# Side-chain replacements in a minibinder against a bacterial phosphoesterase

The site on this bacterial phosphoesterase posed a mixed chemical problem: its loops presented hydrophobic side chains alongside histidines and charges of both signs. A binder had to cover the nonpolar surface while accommodating the polar groups. All structures were modeled, so every effect on binding should be read as a prediction.

Target sequence: MLIGLISDTHGLLRPEALAALQGCERIIHAGDIGKPAVLDGLRALAPVDAIRGNIDTADWAQALPDRLDLQVGDLRVHVLHDLKELDIDPQAAGIDVVIAGHSHQPNIERRDGVLYINPGSAGPRRFRLPISLALLRPEGGNAQAELIRLD

Starting 94-residue binder: SLLRDPDLQFAYLRERFEDLLRKKRGNPEFADLHESPEILEDFFRFVRDFVRENVEDFANILREIFEDGWDGAIEDTFDFLVDRFHKMLRRRRQ

The predicted pose of the binder on its target:
């Protein structure tokens, strides 16, 4: 099972991102989508679960939630846009993976048994930050994540 | 274009960041900016210098705000610059 994690596209869906997401069974977008065409392009590859980010305030985005709780294989996954707004204890809630965007800074870190993933931004380059997305493999109850540079 | 003028970029950002700081009063992440006029002026000097070094990036951010209506880009930019400023302050104290 291969899960695509993408964030902060800001209206741009790069061909490199689509190539890196080939073979994903699901895609999760952690917000700041920018335009509905981004979701349309991702949905051509796989089912997409998406949340709103700070820029996603137009009418087309109002059907999207601010947060998601998902079952991905054996993993419980919590998705929010800005990790600083996390208002639960993921370990106590039985959450295995927390996915966030916002900072455009890719990061994978395990804390107290919980895997925290920021895929970085797959959108326009900003301040020499990396262009990236992530892949999640929930195999055997052990979550494995990998950052994929697109630049 | 006017979006590539670093003095106008800075003036706009300063006004919007001052508004954000007022809304974020009580948040400990920004306590130094709220409590020290000297640190706040150092922050805006840092922002002005950063804008002048990154004119095209800020032109793109302002285009997102003015042309796409993505007002949330201001808060994203503020959070990024505060983080960079605090990292700079820590390096200077070493």

Each mutant was compared with the reference, the best design up to that point. Residues belong to the binder unless marked as the target's.

## Asp57Ser and Phe80Tyr

With Asp57Ser and Phe80Tyr, predicted affinity fell sharply. Ser57 kept the hydrogen bond to the backbone of target Phe127 but no longer lay against target Arg126. Tyr80, like phenylalanine, covered target Phe127 and Leu129. Removing a negative charge beside the arginine, or adding a hydroxyl to a nonpolar contact, may have been responsible.

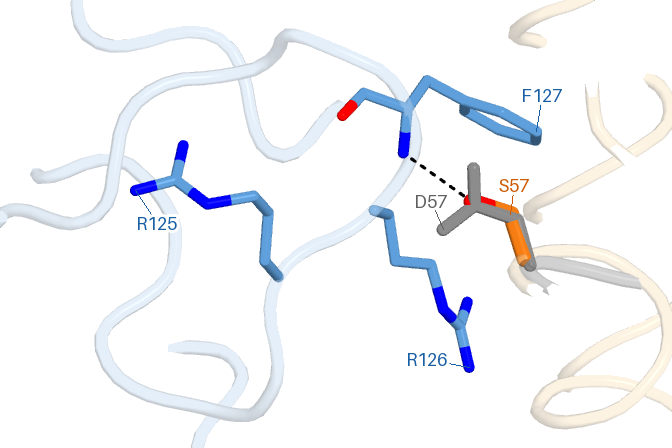
Asp57Ser near target Arg126 and Phe127, with the old side chain gray, the new one orange and target residues blue. Dashes in these pictures mark polar contacts in a single prediction; the text counts only contacts that most of the models share.

## Glu64Asp and Phe80Trp

The calculation strongly disfavored Glu64Asp with Phe80Trp. Glu64 had formed a hydrogen bond with target His10 and a salt bridge with target Arg126. The mutant could not be placed reliably, so its contacts were unknown. Aspartate may have been too short, or tryptophan too bulky for the space beside target Phe127.

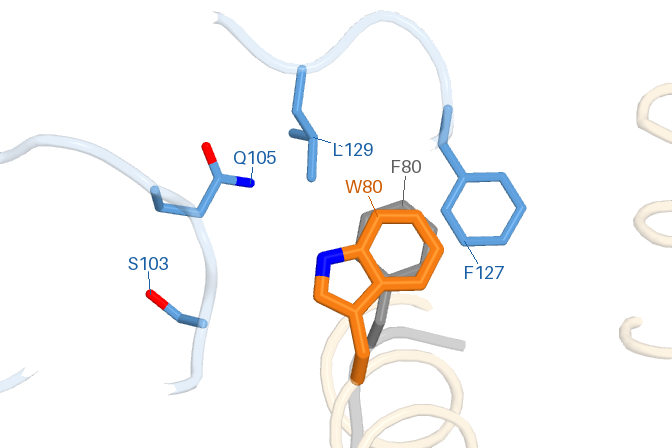
Phe80Trp near target Phe127 and Leu129.

## Phe50Tyr and Trp70Tyr

The mutant carrying Phe50Tyr and Trp70Tyr was predicted to bind much worse. Position 50 still rested on target Phe127. Trp70, in a loop, had spanned target His10, Gly34, Lys35 and Ile55; tyrosine lost the lysine contact but hydrogen-bonded to the backbone of target Gly34. That bond may have been a poor substitute for the broad indole surface, although Tyr50 could also have contributed.

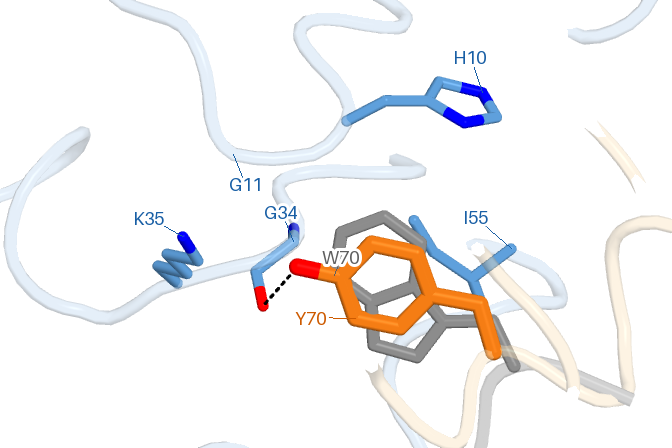
Trp70Tyr among target His10, Gly34, Lys35 and Ile55.

## Asp57Trp and Glu64Thr

Asp57Trp and Glu64Thr had a large negative predicted effect. No dependable binding geometry emerged. Both replacements removed carboxylates from helix 4 next to target Arg126, plausibly undoing the charge match there.

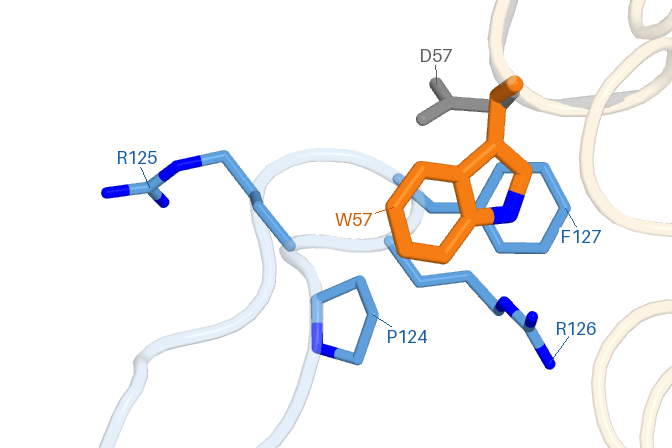
Asp57Trp, overlaid on the reference pose, near target Arg126 and Phe127.

## Glu64Trp and Asp76Arg

Combining Glu64Trp with Asp76Arg greatly reduced predicted binding. Asp76, in helix 5, had hydrogen-bonded to target Asn54 and His102 while lying near the like-charged target Asp32. Arginine reversed that charge but added bulk, and tryptophan could not replace the Glu64 salt bridge. The complex was too uncertain to separate these effects.

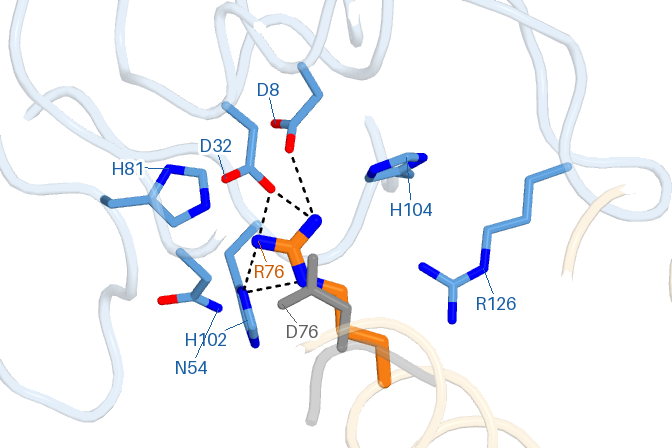
Asp76Arg near target Asp32, Asn54 and His102.

## Asp76Gly and Lys87Ser

With Asp76Gly and Lys87Ser, predicted affinity rose. Glycine gave up the aspartate's hydrogen bonds and only grazed target His102, but the charge near target Asp32 was gone, and Glu75 gained a hydrogen bond to target Asn54. Lys87 had merely brushed target Gln105, and serine made no lasting contact. Relief of repulsion was a plausible cause, though neither replacement was tested alone. This mutant became the reference.

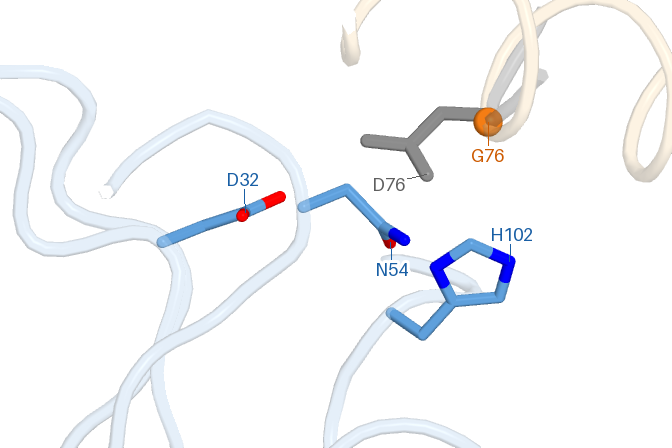
Asp76Gly near target Asp32, Asn54 and His102.

## Glu64Leu and Trp70Met

Predicted binding was much reduced by Glu64Leu and Trp70Met. Leucine made only glancing contact with target His10 and Arg126, forfeiting the hydrogen bond and salt bridge. Methionine retained target Gly34, Lys35 and Ile55 but missed the histidine. Glu75 also lost its bond to target Asn54. Flexible nonpolar chains seemed unable to substitute around target His10.

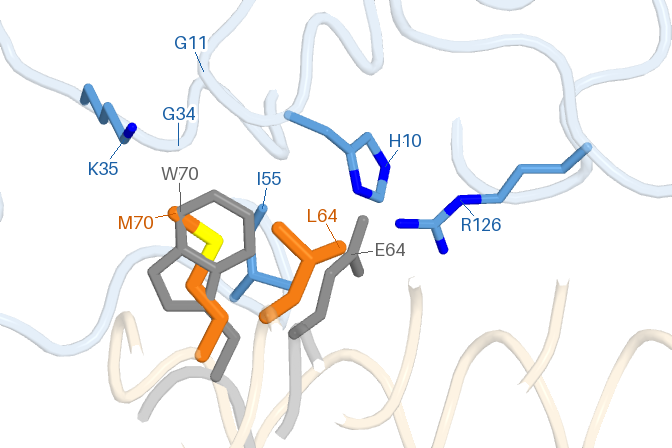
Trp70Met and Glu64Leu near target His10, Ile55 and Arg126.

## Glu29Asp and Phe58Glu

Glu29Asp together with Phe58Glu was heavily disfavored by the calculation. Glu29, in a loop, had formed a salt bridge with target Lys84, and Phe58 had lain against target Phe127. The mutant's placement was unresolved, but shortening the acid could have strained the bridge, and a carboxylate would be costly to bury against an aromatic ring.

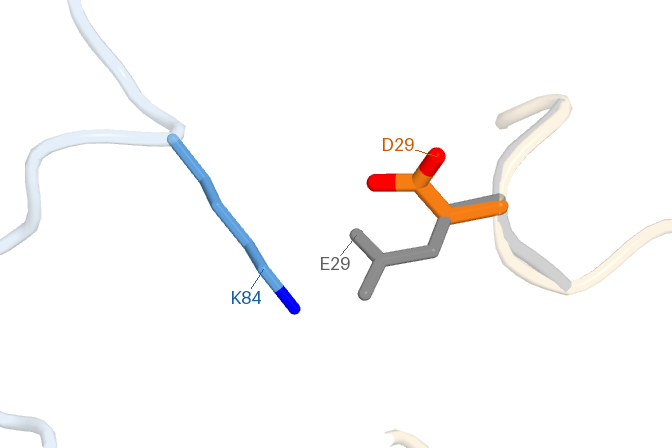
Glu29Asp, overlaid on the reference pose, beside target Lys84.

## Phe50Glu and Gly72Ala

For Phe50Glu and Gly72Ala, the predicted effect was strongly negative. Glu50, in helix 3, did not maintain the contact with target Phe127, probably weakening the aromatic enclosure of that residue. Ala72 pressed against target Asn54, which glycine had only skimmed. Glu75 lost its hydrogen bond to that asparagine, though it also escaped the like charge of target Glu85.

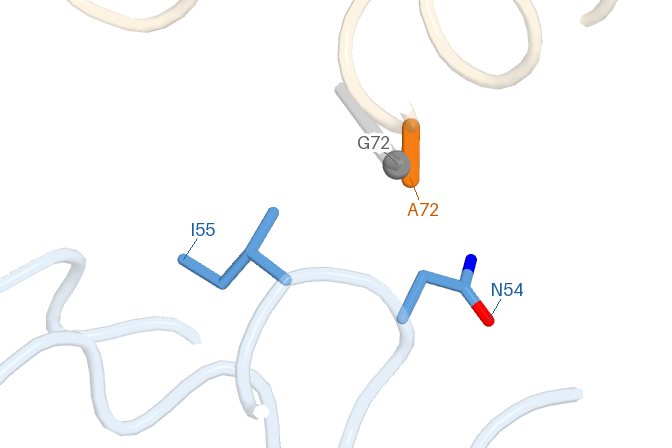
Gly72Ala near target Asn54 and Ile55.

## Glu75Arg and Asp83Glu

Glu75Arg and Asp83Glu improved predicted binding. Glu75 had hydrogen-bonded to target Asn54 but sat near target Glu85; arginine instead formed salt bridges with target Asp82 and Glu85. Glu83 lost the salt bridge that aspartate had made with target Lys84. Turning repulsion into attraction at position 75 was the likelier explanation, although it was not isolated. Both replacements were carried into the new reference.

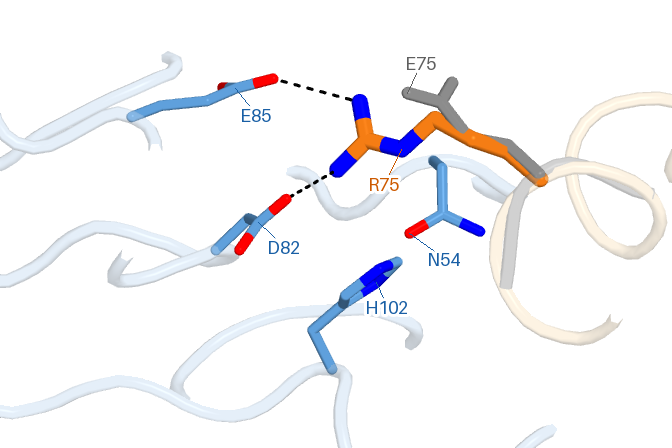
Glu75Arg near target Asn54, Asp82 and Glu85.

## Asn54Gln and Phe80Ser

Predicted affinity dropped steeply with Asn54Gln and Phe80Ser. The binder's Asn54 and Phe80 had both bordered target Phe127, with Phe80 also covering target Leu129. The mutant yielded no trustworthy arrangement, but a small polar serine would be expected to leave this hydrophobic patch exposed.

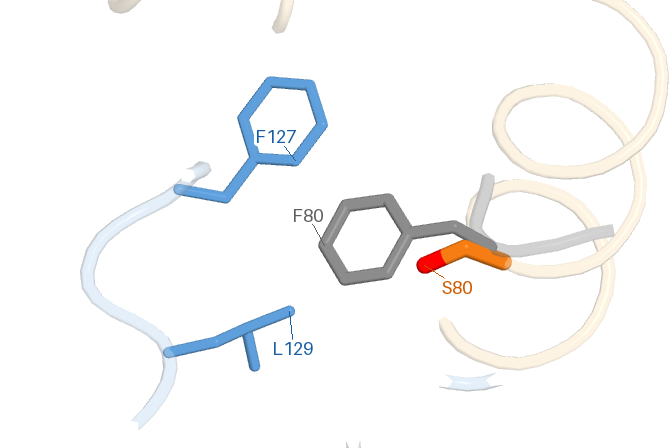
Phe80Ser, overlaid on the reference pose, near target Phe127 and Leu129.

## Asp57Leu and Ala73Asn

Asp57Leu paired with Ala73Asn was predicted to bind far worse. Leucine could not reproduce the side-chain hydrogen bonding of aspartate at the backbone of target Phe127, and asparagine added polar bulk where Ala73 had lightly touched target Ile55. The model was too uncertain to show which mattered.

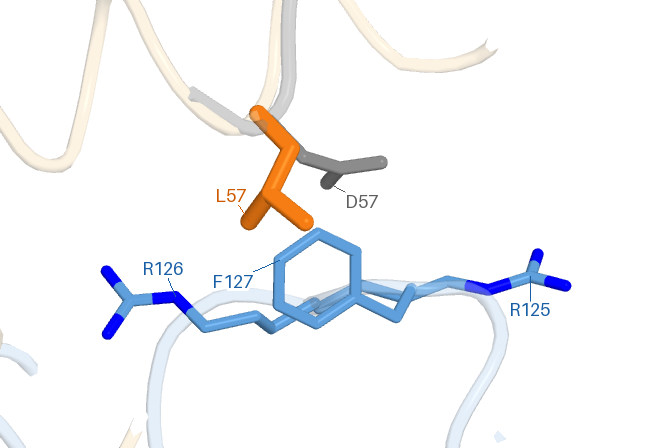
Asp57Leu, overlaid on the reference pose, near target Arg126 and Phe127.

## Glu64Tyr and Trp70Lys

Glu64Tyr and Trp70Lys caused a large fall in predicted affinity. Tyr64 still hydrogen-bonded to target His10 and reached target Ile55, but the salt bridge with target Arg126 disappeared, as did the packing of Asp57 on that arginine. Lys70 exchanged the indole's extensive packing for a hydrogen bond to the backbone of target Gly34. Hydrogen bonding apparently could not offset the lost charge pairing and surface coverage.

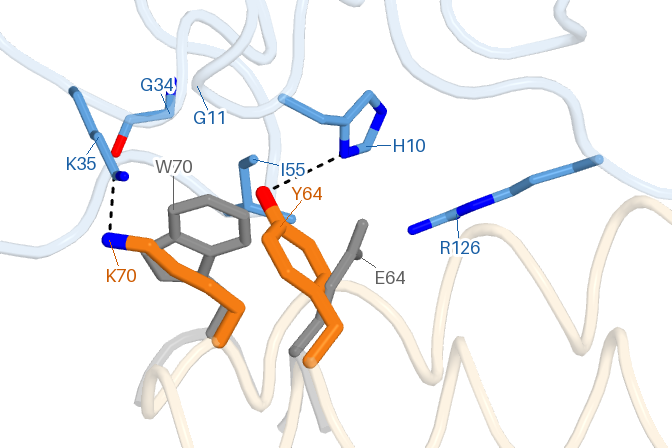
Trp70Lys and Glu64Tyr near target His10, Gly34, Ile55 and Arg126.

## Phe58Ser and Asn60Gln

The predicted effect of Phe58Ser with Asn60Gln was large and negative. The binder's position could not be established. Asn60 had been only marginally in contact with target Arg126, so removal of the ring beside target Phe127 was the more plausible cause.

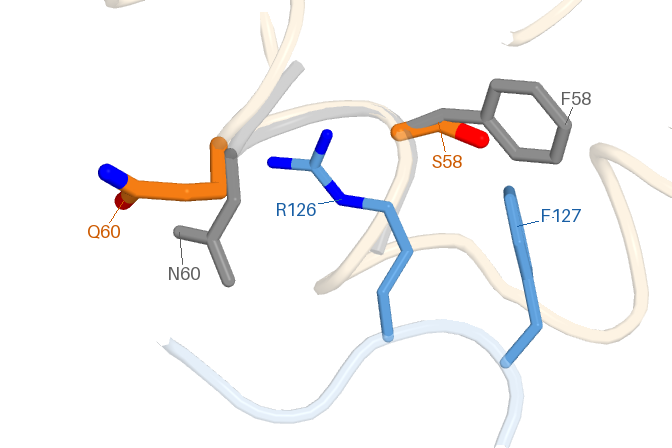
Phe58Ser and Asn60Gln, overlaid on the reference pose, near target Arg126 and Phe127.

## Arg75Met and Asp79Asn

Arg75Met and Asp79Asn were strongly disfavored by the calculation. Methionine lost the salt bridges to target Asp82 and Glu85 and only brushed target His102. Asn79 kept the hydrogen bond to that histidine while removing a like charge near target Asp82, a relief that was seemingly insufficient. Packing also lapsed between Asp57 and target Arg126, and between Glu64 and target His10.

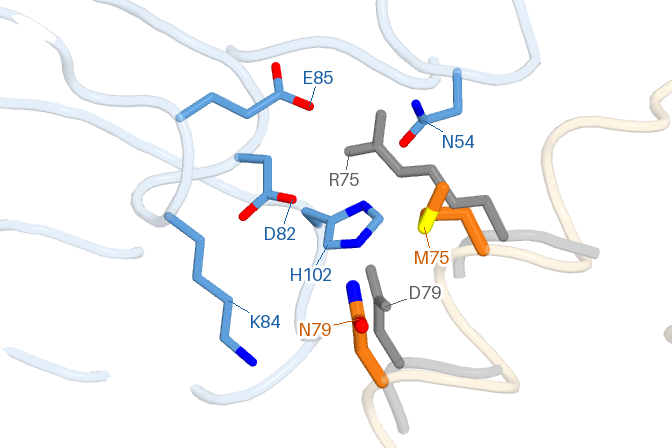
Arg75Met and Asp79Asn near target Asp82, Glu85 and His102.

## What the predictions favor

The best design carried Glu75Arg, Asp76Gly, Asp83Glu and Lys87Ser. It was predicted to bind far better than the starting binder, with a confidently modeled interface.

Final sequence: SLLRDPDLQFAYLRERFEDLLRKKRGNPEFADLHESPEILEDFFRFVRDFVRENVEDFANILREIFEDGWDGAIRGTFDFLVERFHSMLRRRRQ

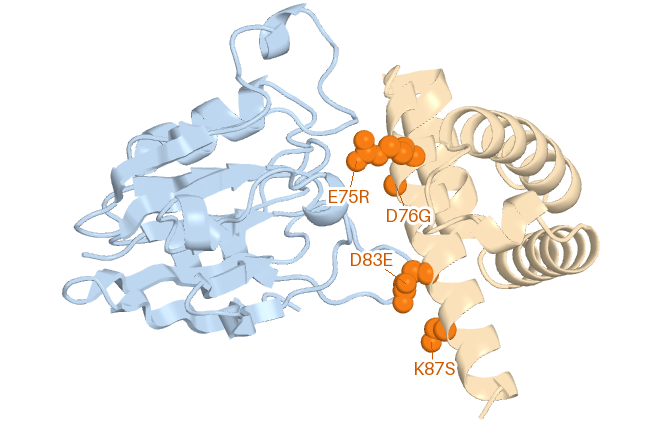
The final complex, with the target pale blue, the binder pale orange and side chains differing from the start as orange spheres.

Because replacements came in pairs, individual preferences remain inferences. The predictions favor a hydrophobic enclosure for target Phe127, built from Phe50, Phe58, Ile61 and Phe80, and a broad tryptophan at position 70 across target His10, Gly34, Lys35 and Ile55. They favor acids at 57 and 64 beside target Arg126, glutamate at 29 for target Lys84, and arginine at 75 for target Asp82 and Glu85. Glycine appears to suit position 76, as well as 72, whose backbone hydrogen-bonded to target Asn54 in the final model; Asp79 supplied a hydrogen bond to target His102.

The calculations argue against polar substitutes for the aromatic residues, shortening or neutralizing Glu64, and acids at 75 and 76, where the target is itself negatively charged.